Biochemist: The target is a bacterial transporter protein, or possibly one domain of it: MSYLVATVKQIESCENLHIVAFDYRGQTLRMMSLDLADAIAIGTKVKLTIKPSHIALAKNFEGELSCSNQLQTTIVSITNGELLSAIKLDFLGTLLESIVTLSSSQRMDLRVGEEIVALIKASELSIDEVIND

The starting binder is a nanobody, numbered sequentially along its chain: QVQLVESGGGLVQAGGSLRLSCAASGFTFSYYSMAWYRQAPGKEREWVAAIGSGGGTARYADSVKGRFTISRDNAKNTVYLQMNSLKPEDTAVYYCNVLVFDDSGEPPEYWGQGTQVTVSA

Where do they meet?

Structural biologist: All the structures and binding outcomes here are computed, and none is measured. The nanobody sits on a patch of strands and loops. In its CDR1, Tyr31 lies against target Val112 and Gly113, Tyr32 meets target Val76 and Asp90, and Ser33 hydrogen-bonds to target Asp90. In CDR2, Ser53 bonds to target Thr74. CDR3 places Leu99 and Phe101 against target Leu95, while binder Tyr37, Trp47 and Arg59 gather around target Arg25.

Biochemist: The first round is P108V, in CDR3. What happens?

Structural biologist: It is predicted to strengthen binding greatly. Neither proline nor valine makes a lasting target contact here, so the effect is probably indirect, perhaps through a loop that settles differently without the proline ring. Binder Tyr31 gains contact with target Val76, binder Tyr32 reaches target Leu95, and binder Ser33 bonds to the backbone of target Gly93. Meanwhile, binder Arg59 and Phe101 let go of target Gln27 and Ser77, respectively. This becomes the parent sequence, the best so far and the base for further changes.

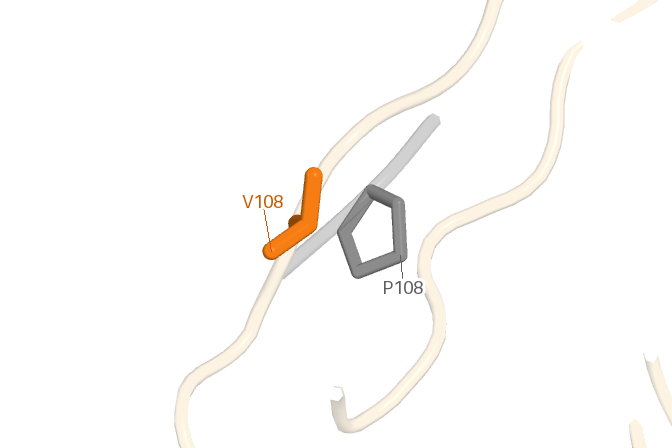
P108V, with no target residue near enough to draw; close-ups show old side chains in gray, new ones in orange and target residues in blue. The close-ups each come from a single predicted structure, whose polar contacts are dashed; only those that persist from model to model count as bonds in the text.

Biochemist: And P107I, next door?

Structural biologist: Predicted binding weakens sharply. Isoleucine touches target Leu95 as the proline does. Binder Arg59 regains its bond to target Gln27, while binder Leu99 loses target Thr94. Those shifts hardly explain so large a drop, but this proline may hold the loop in a useful shape. It stays.

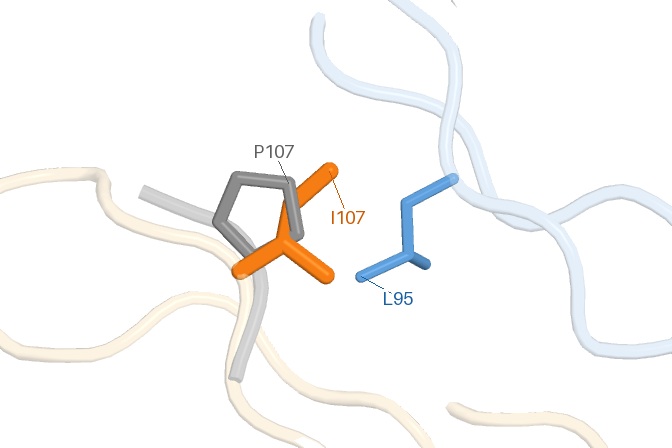
P107I beside target Leu95.

Biochemist: What about S33N in CDR1?

Structural biologist: That is predicted to weaken binding severely. Binder Ser33 hydrogen-bonds to target Asp90 and the backbone of target Leu92 and Gly93. The variant cannot be placed reliably on the target, so I can only infer that asparagine, though polar, is too long for that close network.

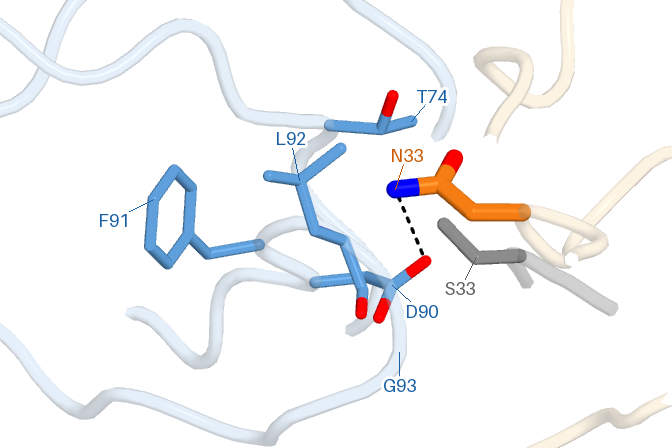
S33N with target Thr74, Asp90, Leu92 and Gly93.

Biochemist: How does Y32F+V100W fare?

Structural biologist: Much weaker binding is predicted. In the parent sequence, Tyr32 rests against target Val76, Asp90 and Leu95, and CDR3's Val100 just grazes that leucine. The pair removes a hydroxyl and adds a bulky ring, but it yields no dependable complex, and this round cannot divide the blame.

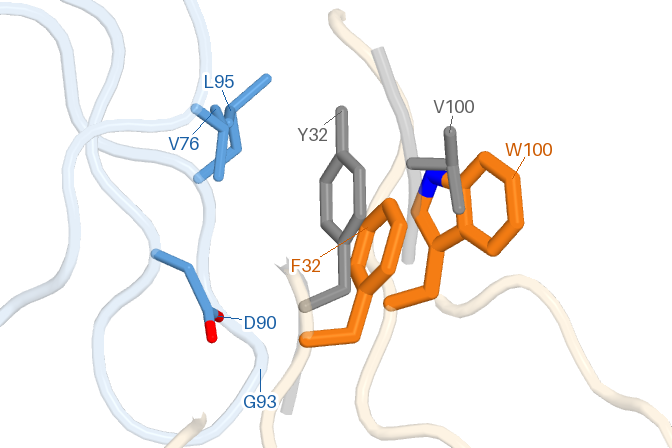
Y32F+V100W with target Val76, Asp90, Gly93 and Leu95.

Biochemist: And S53D+F101L, in CDR2 and CDR3?

Structural biologist: Together they are predicted to weaken binding greatly. Binder Ser53 normally bonds to target Thr74, while binder Phe101 covers target Val76, Lys88 and Leu95. The new contacts are uncertain. Either the added charge or the smaller hydrophobic side chain could be responsible.

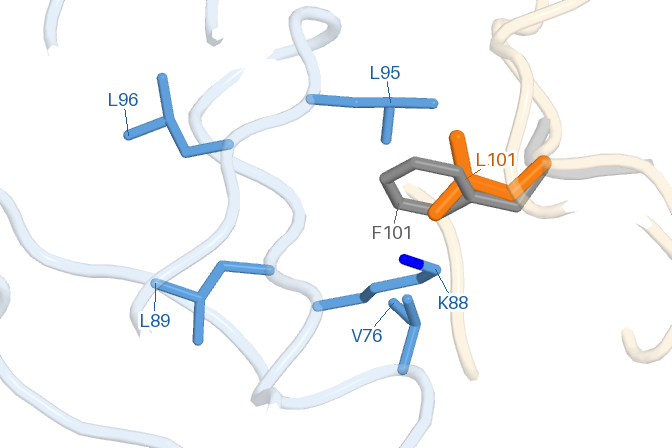
F101L overlaid on the parent sequence's pose, near target Val76, Lys88 and Leu95.

Biochemist: What does Y32D do?

Structural biologist: Modelled binding falls steeply, and no trustworthy arrangement emerges. Aspartate would take the ring away from target Val76 and Leu95 and put a negative charge near target Asp90. Both are plausible costs.

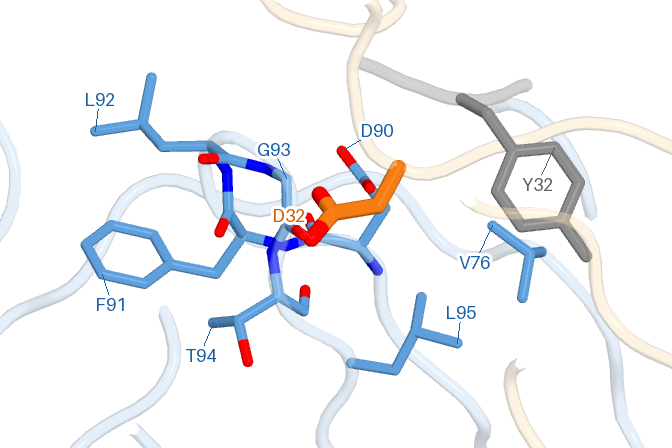
Y32D overlaid on the parent sequence's pose, near target Val76, Asp90 and Leu95.

Biochemist: Next is G52S+G54S, both in CDR2.

Structural biologist: This pair is predicted to strengthen binding. Neither glycine keeps hold of the target, whereas binder Ser52 brushes target Leu92 and binder Ser54 hydrogen-bonds to target Glu115. A hydroxyl suits that carboxylate, and replacing glycines may also steady the loop, though neither change is tested alone. Both join P108V in the parent sequence.

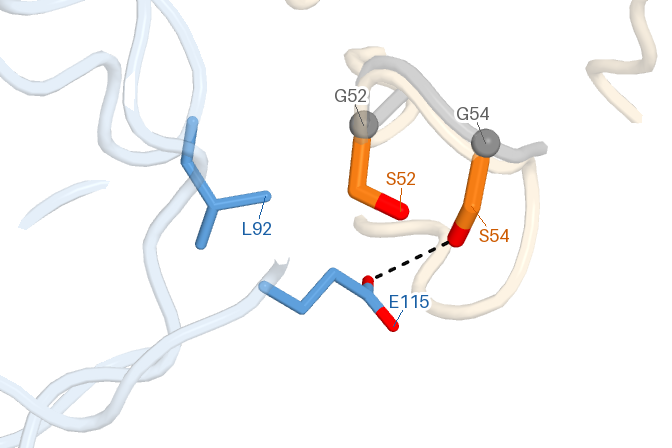
G52S+G54S with target Leu92 and Glu115.

Biochemist: Back in CDR3, what about D103S?

Structural biologist: Predicted binding is essentially unchanged. Neither side chain engages the target consistently, which may be why the charge matters little. Binder Arg59 loses a bond to the backbone of target Arg25 at no evident cost. The change is not kept.

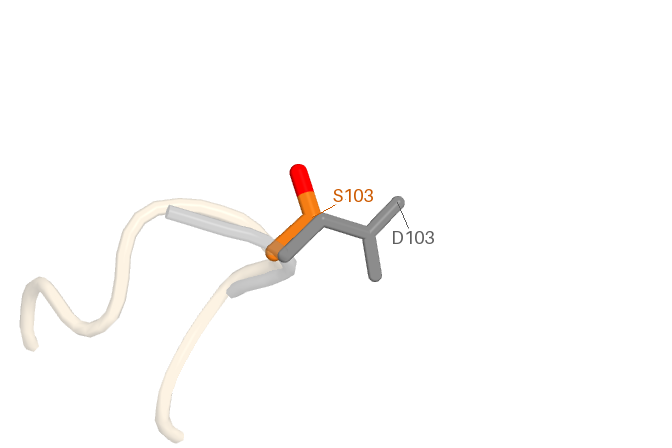
D103S, with no target residue close enough to show.

Biochemist: What happens with Y32F by itself?

Structural biologist: It is predicted to weaken binding by a wide margin. Phenylalanine meets target Val76, Asp90 and Leu95 just as tyrosine does. Only the hydroxyl is missing, and the contacts do not explain the loss.

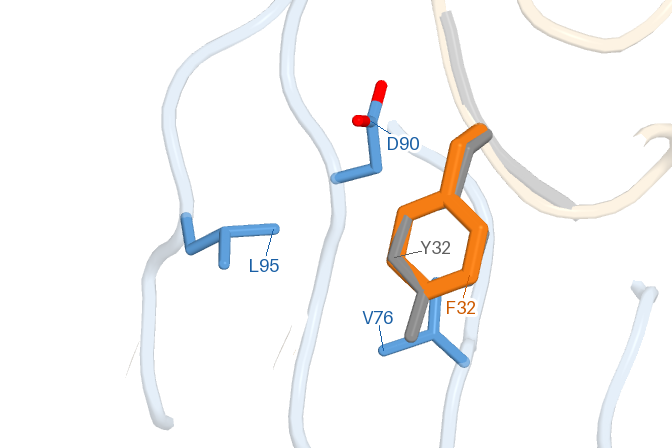
Y32F with target Val76, Asp90 and Leu95.

Biochemist: And Y32F+R59N?

Structural biologist: Predicted binding is about level with the parent sequence. The ring at binder position 32 keeps its partners. In CDR2, Arg59 bonds to the backbone of target Arg25 and Gly26 and leans on target Leu92; the shorter asparagine keeps the Arg25 bond and rests against Gly26. Binder Ala50 and Asn97 also engage target Arg25, while binder Tyr31 leaves target Val76. Given the previous round, R59N appears to offset Y32F, perhaps through that regrouping. Neither is carried forward.

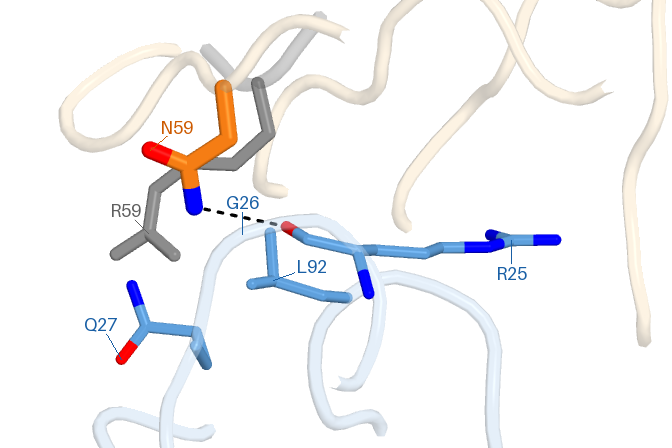
R59N with target Arg25, Gly26, Gln27 and Leu92.

Biochemist: How about V100L?

Structural biologist: It makes no appreciable difference to predicted binding. Leucine, like valine, only skims target Leu95, so the extra carbon seems to bury little. Binder Tyr31 again slips off target Val76, and the parent sequence keeps its valine.

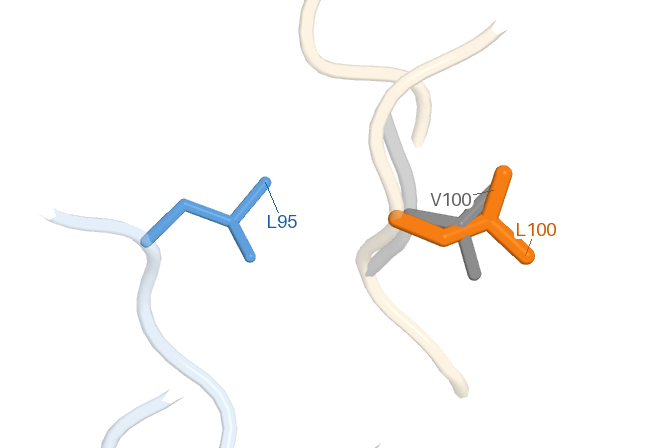
V100L beside target Leu95.

Biochemist: What comes of S54N+F101S?

Structural biologist: A large loss of binding is predicted. The changes replace the serine that bonds to target Glu115 and the ring that covers target Val76, Lys88 and Leu95. The variant's placement is unresolved, and this round alone cannot separate the effects.

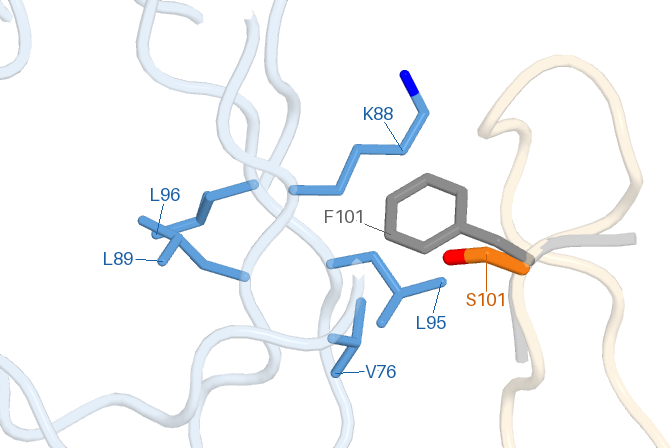
F101S overlaid on the parent sequence's pose, near target Val76, Lys88 and Leu95.

Biochemist: And S33R+A50G?

Structural biologist: These are predicted to weaken binding drastically, leaving no reliable complex to inspect. Arginine could in principle pair with target Asp90, but it probably cannot fit where serine bonds to that residue and the target backbone. CDR2's Ala50 only lightly touches target Arg25 and Leu92, though losing its methyl could contribute.

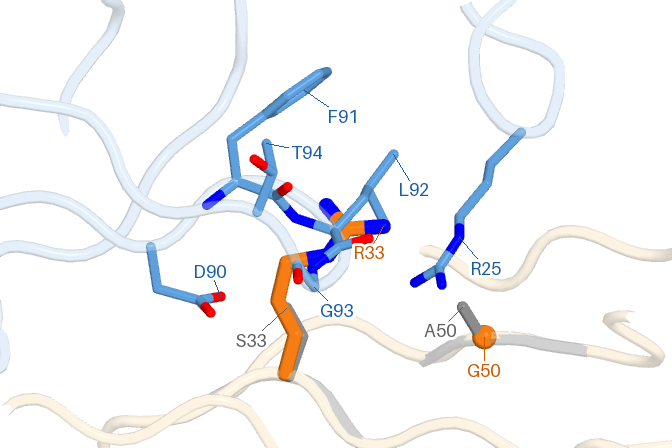
S33R+A50G overlaid on the parent sequence's pose, near target Arg25, Asp90 and Leu92.

Biochemist: What about Y32R+G105W?

Structural biologist: Binding is expected to be far weaker. Binder Arg32 forms a salt bridge with target Asp90 but gives up tyrosine's contacts with target Val76 and Leu95. In CDR3, Trp105 lies against target Ser77 and Lys88, where glycine scarcely reaches the lysine. Among other shifts, binder Asn97 gains a bond to target Arg25, while binder Ser33 and Arg59 lose bonds to the target backbone. The new contacts apparently fail to repay what is lost, though neither change can be singled out.

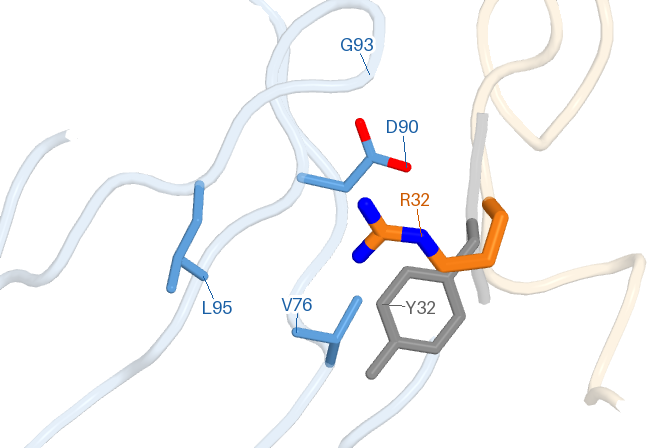
Y32R with target Val76, Asp90, Gly93 and Leu95.

Biochemist: What does L99N do in CDR3?

Structural biologist: It is predicted to strengthen binding. Leucine rests against target Thr94 and Leu95. Asparagine keeps the Leu95 contact and adds a hydrogen bond to the backbone of target Gly93, so an amide of similar size may suit this loop edge better. The gain comes despite binder Tyr31 losing target Val76 and binder Tyr32 losing target Asp90. L99N enters the parent sequence.

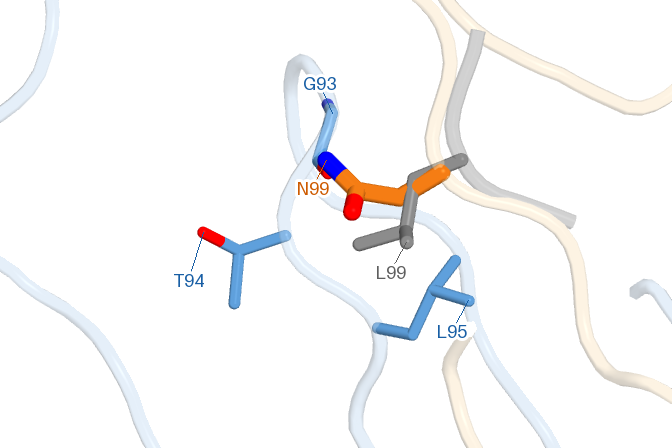
L99N with target Gly93, Thr94 and Leu95.

Biochemist: And F101S alone?

Structural biologist: Predicted binding drops heavily, with no well-defined docking. Serine is presumably too small and polar to cover target Val76, Leu95 and the hydrocarbon stem of target Lys88. This change may therefore be enough to explain the result for S54N+F101S.

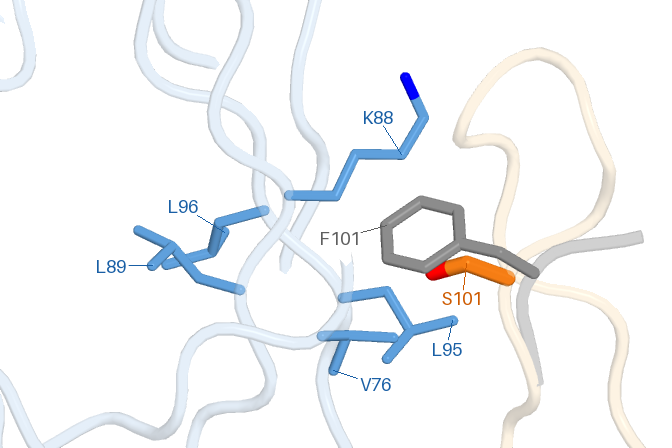
F101S superimposed on the parent sequence's pose, with target Val76, Lys88 and Leu95.

Biochemist: How does F101K compare with the parent sequence?

Structural biologist: It too is predicted to weaken binding greatly, and its contacts cannot be assigned with confidence. Lysine has length but no flat hydrophobic face, and it would bring a positive charge near target Lys88. Phenylalanine stays.

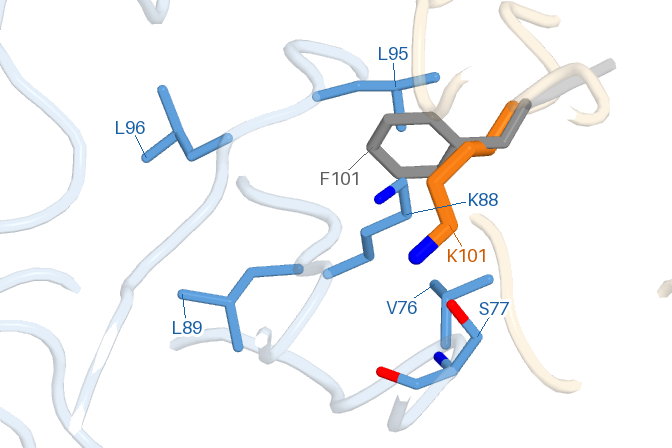
F101K overlaid on the parent sequence's pose, near target Val76, Ser77, Lys88 and Leu95.

Biochemist: Which design comes out best overall?

Structural biologist: The one carrying G52S+G54S+L99N+P108V. Its interface is modelled with confidence, and it is predicted to bind far more strongly than the starting nanobody: QVQLVESGGGLVQAGGSLRLSCAASGFTFSYYSMAWYRQAPGKEREWVAAISSSGGTARYADSVKGRFTISRDNAKNTVYLQMNSLKPEDTAVYYCNVNVFDDSGEPVEYWGQGTQVTVSA

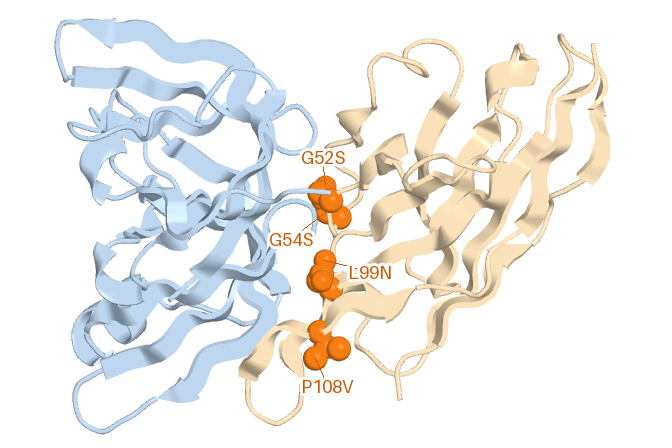
The whole final complex, with the target pale blue, the binder pale orange and side chains that differ from the start as orange spheres.

Biochemist: So what does this target want from a binder?

Structural biologist: The predictions favor aromatic rings over target Val76 and Leu95, supplied by binder Tyr32 and Phe101. Phenylalanine at 32 holds up only alongside R59N. Around that patch they favor compact hydrogen-bonding side chains: binder Ser33 for target Asp90 and the nearby backbone, Ser53 for target Thr74, Asn99 for target Gly93, and Ser54, introduced with Ser52, for target Glu115. Binder Tyr37, Trp47 and Arg59 surround target Arg25, and binder Tyr31 covers target Val112 and Gly113. In CDR3, proline is preferred at 107, against target Leu95, but valine at 108, which makes no lasting contact.

The predictions argue against enlarging binder Ser33 or trading either central aromatic ring for a small or charged side chain, even where a salt bridge is on offer.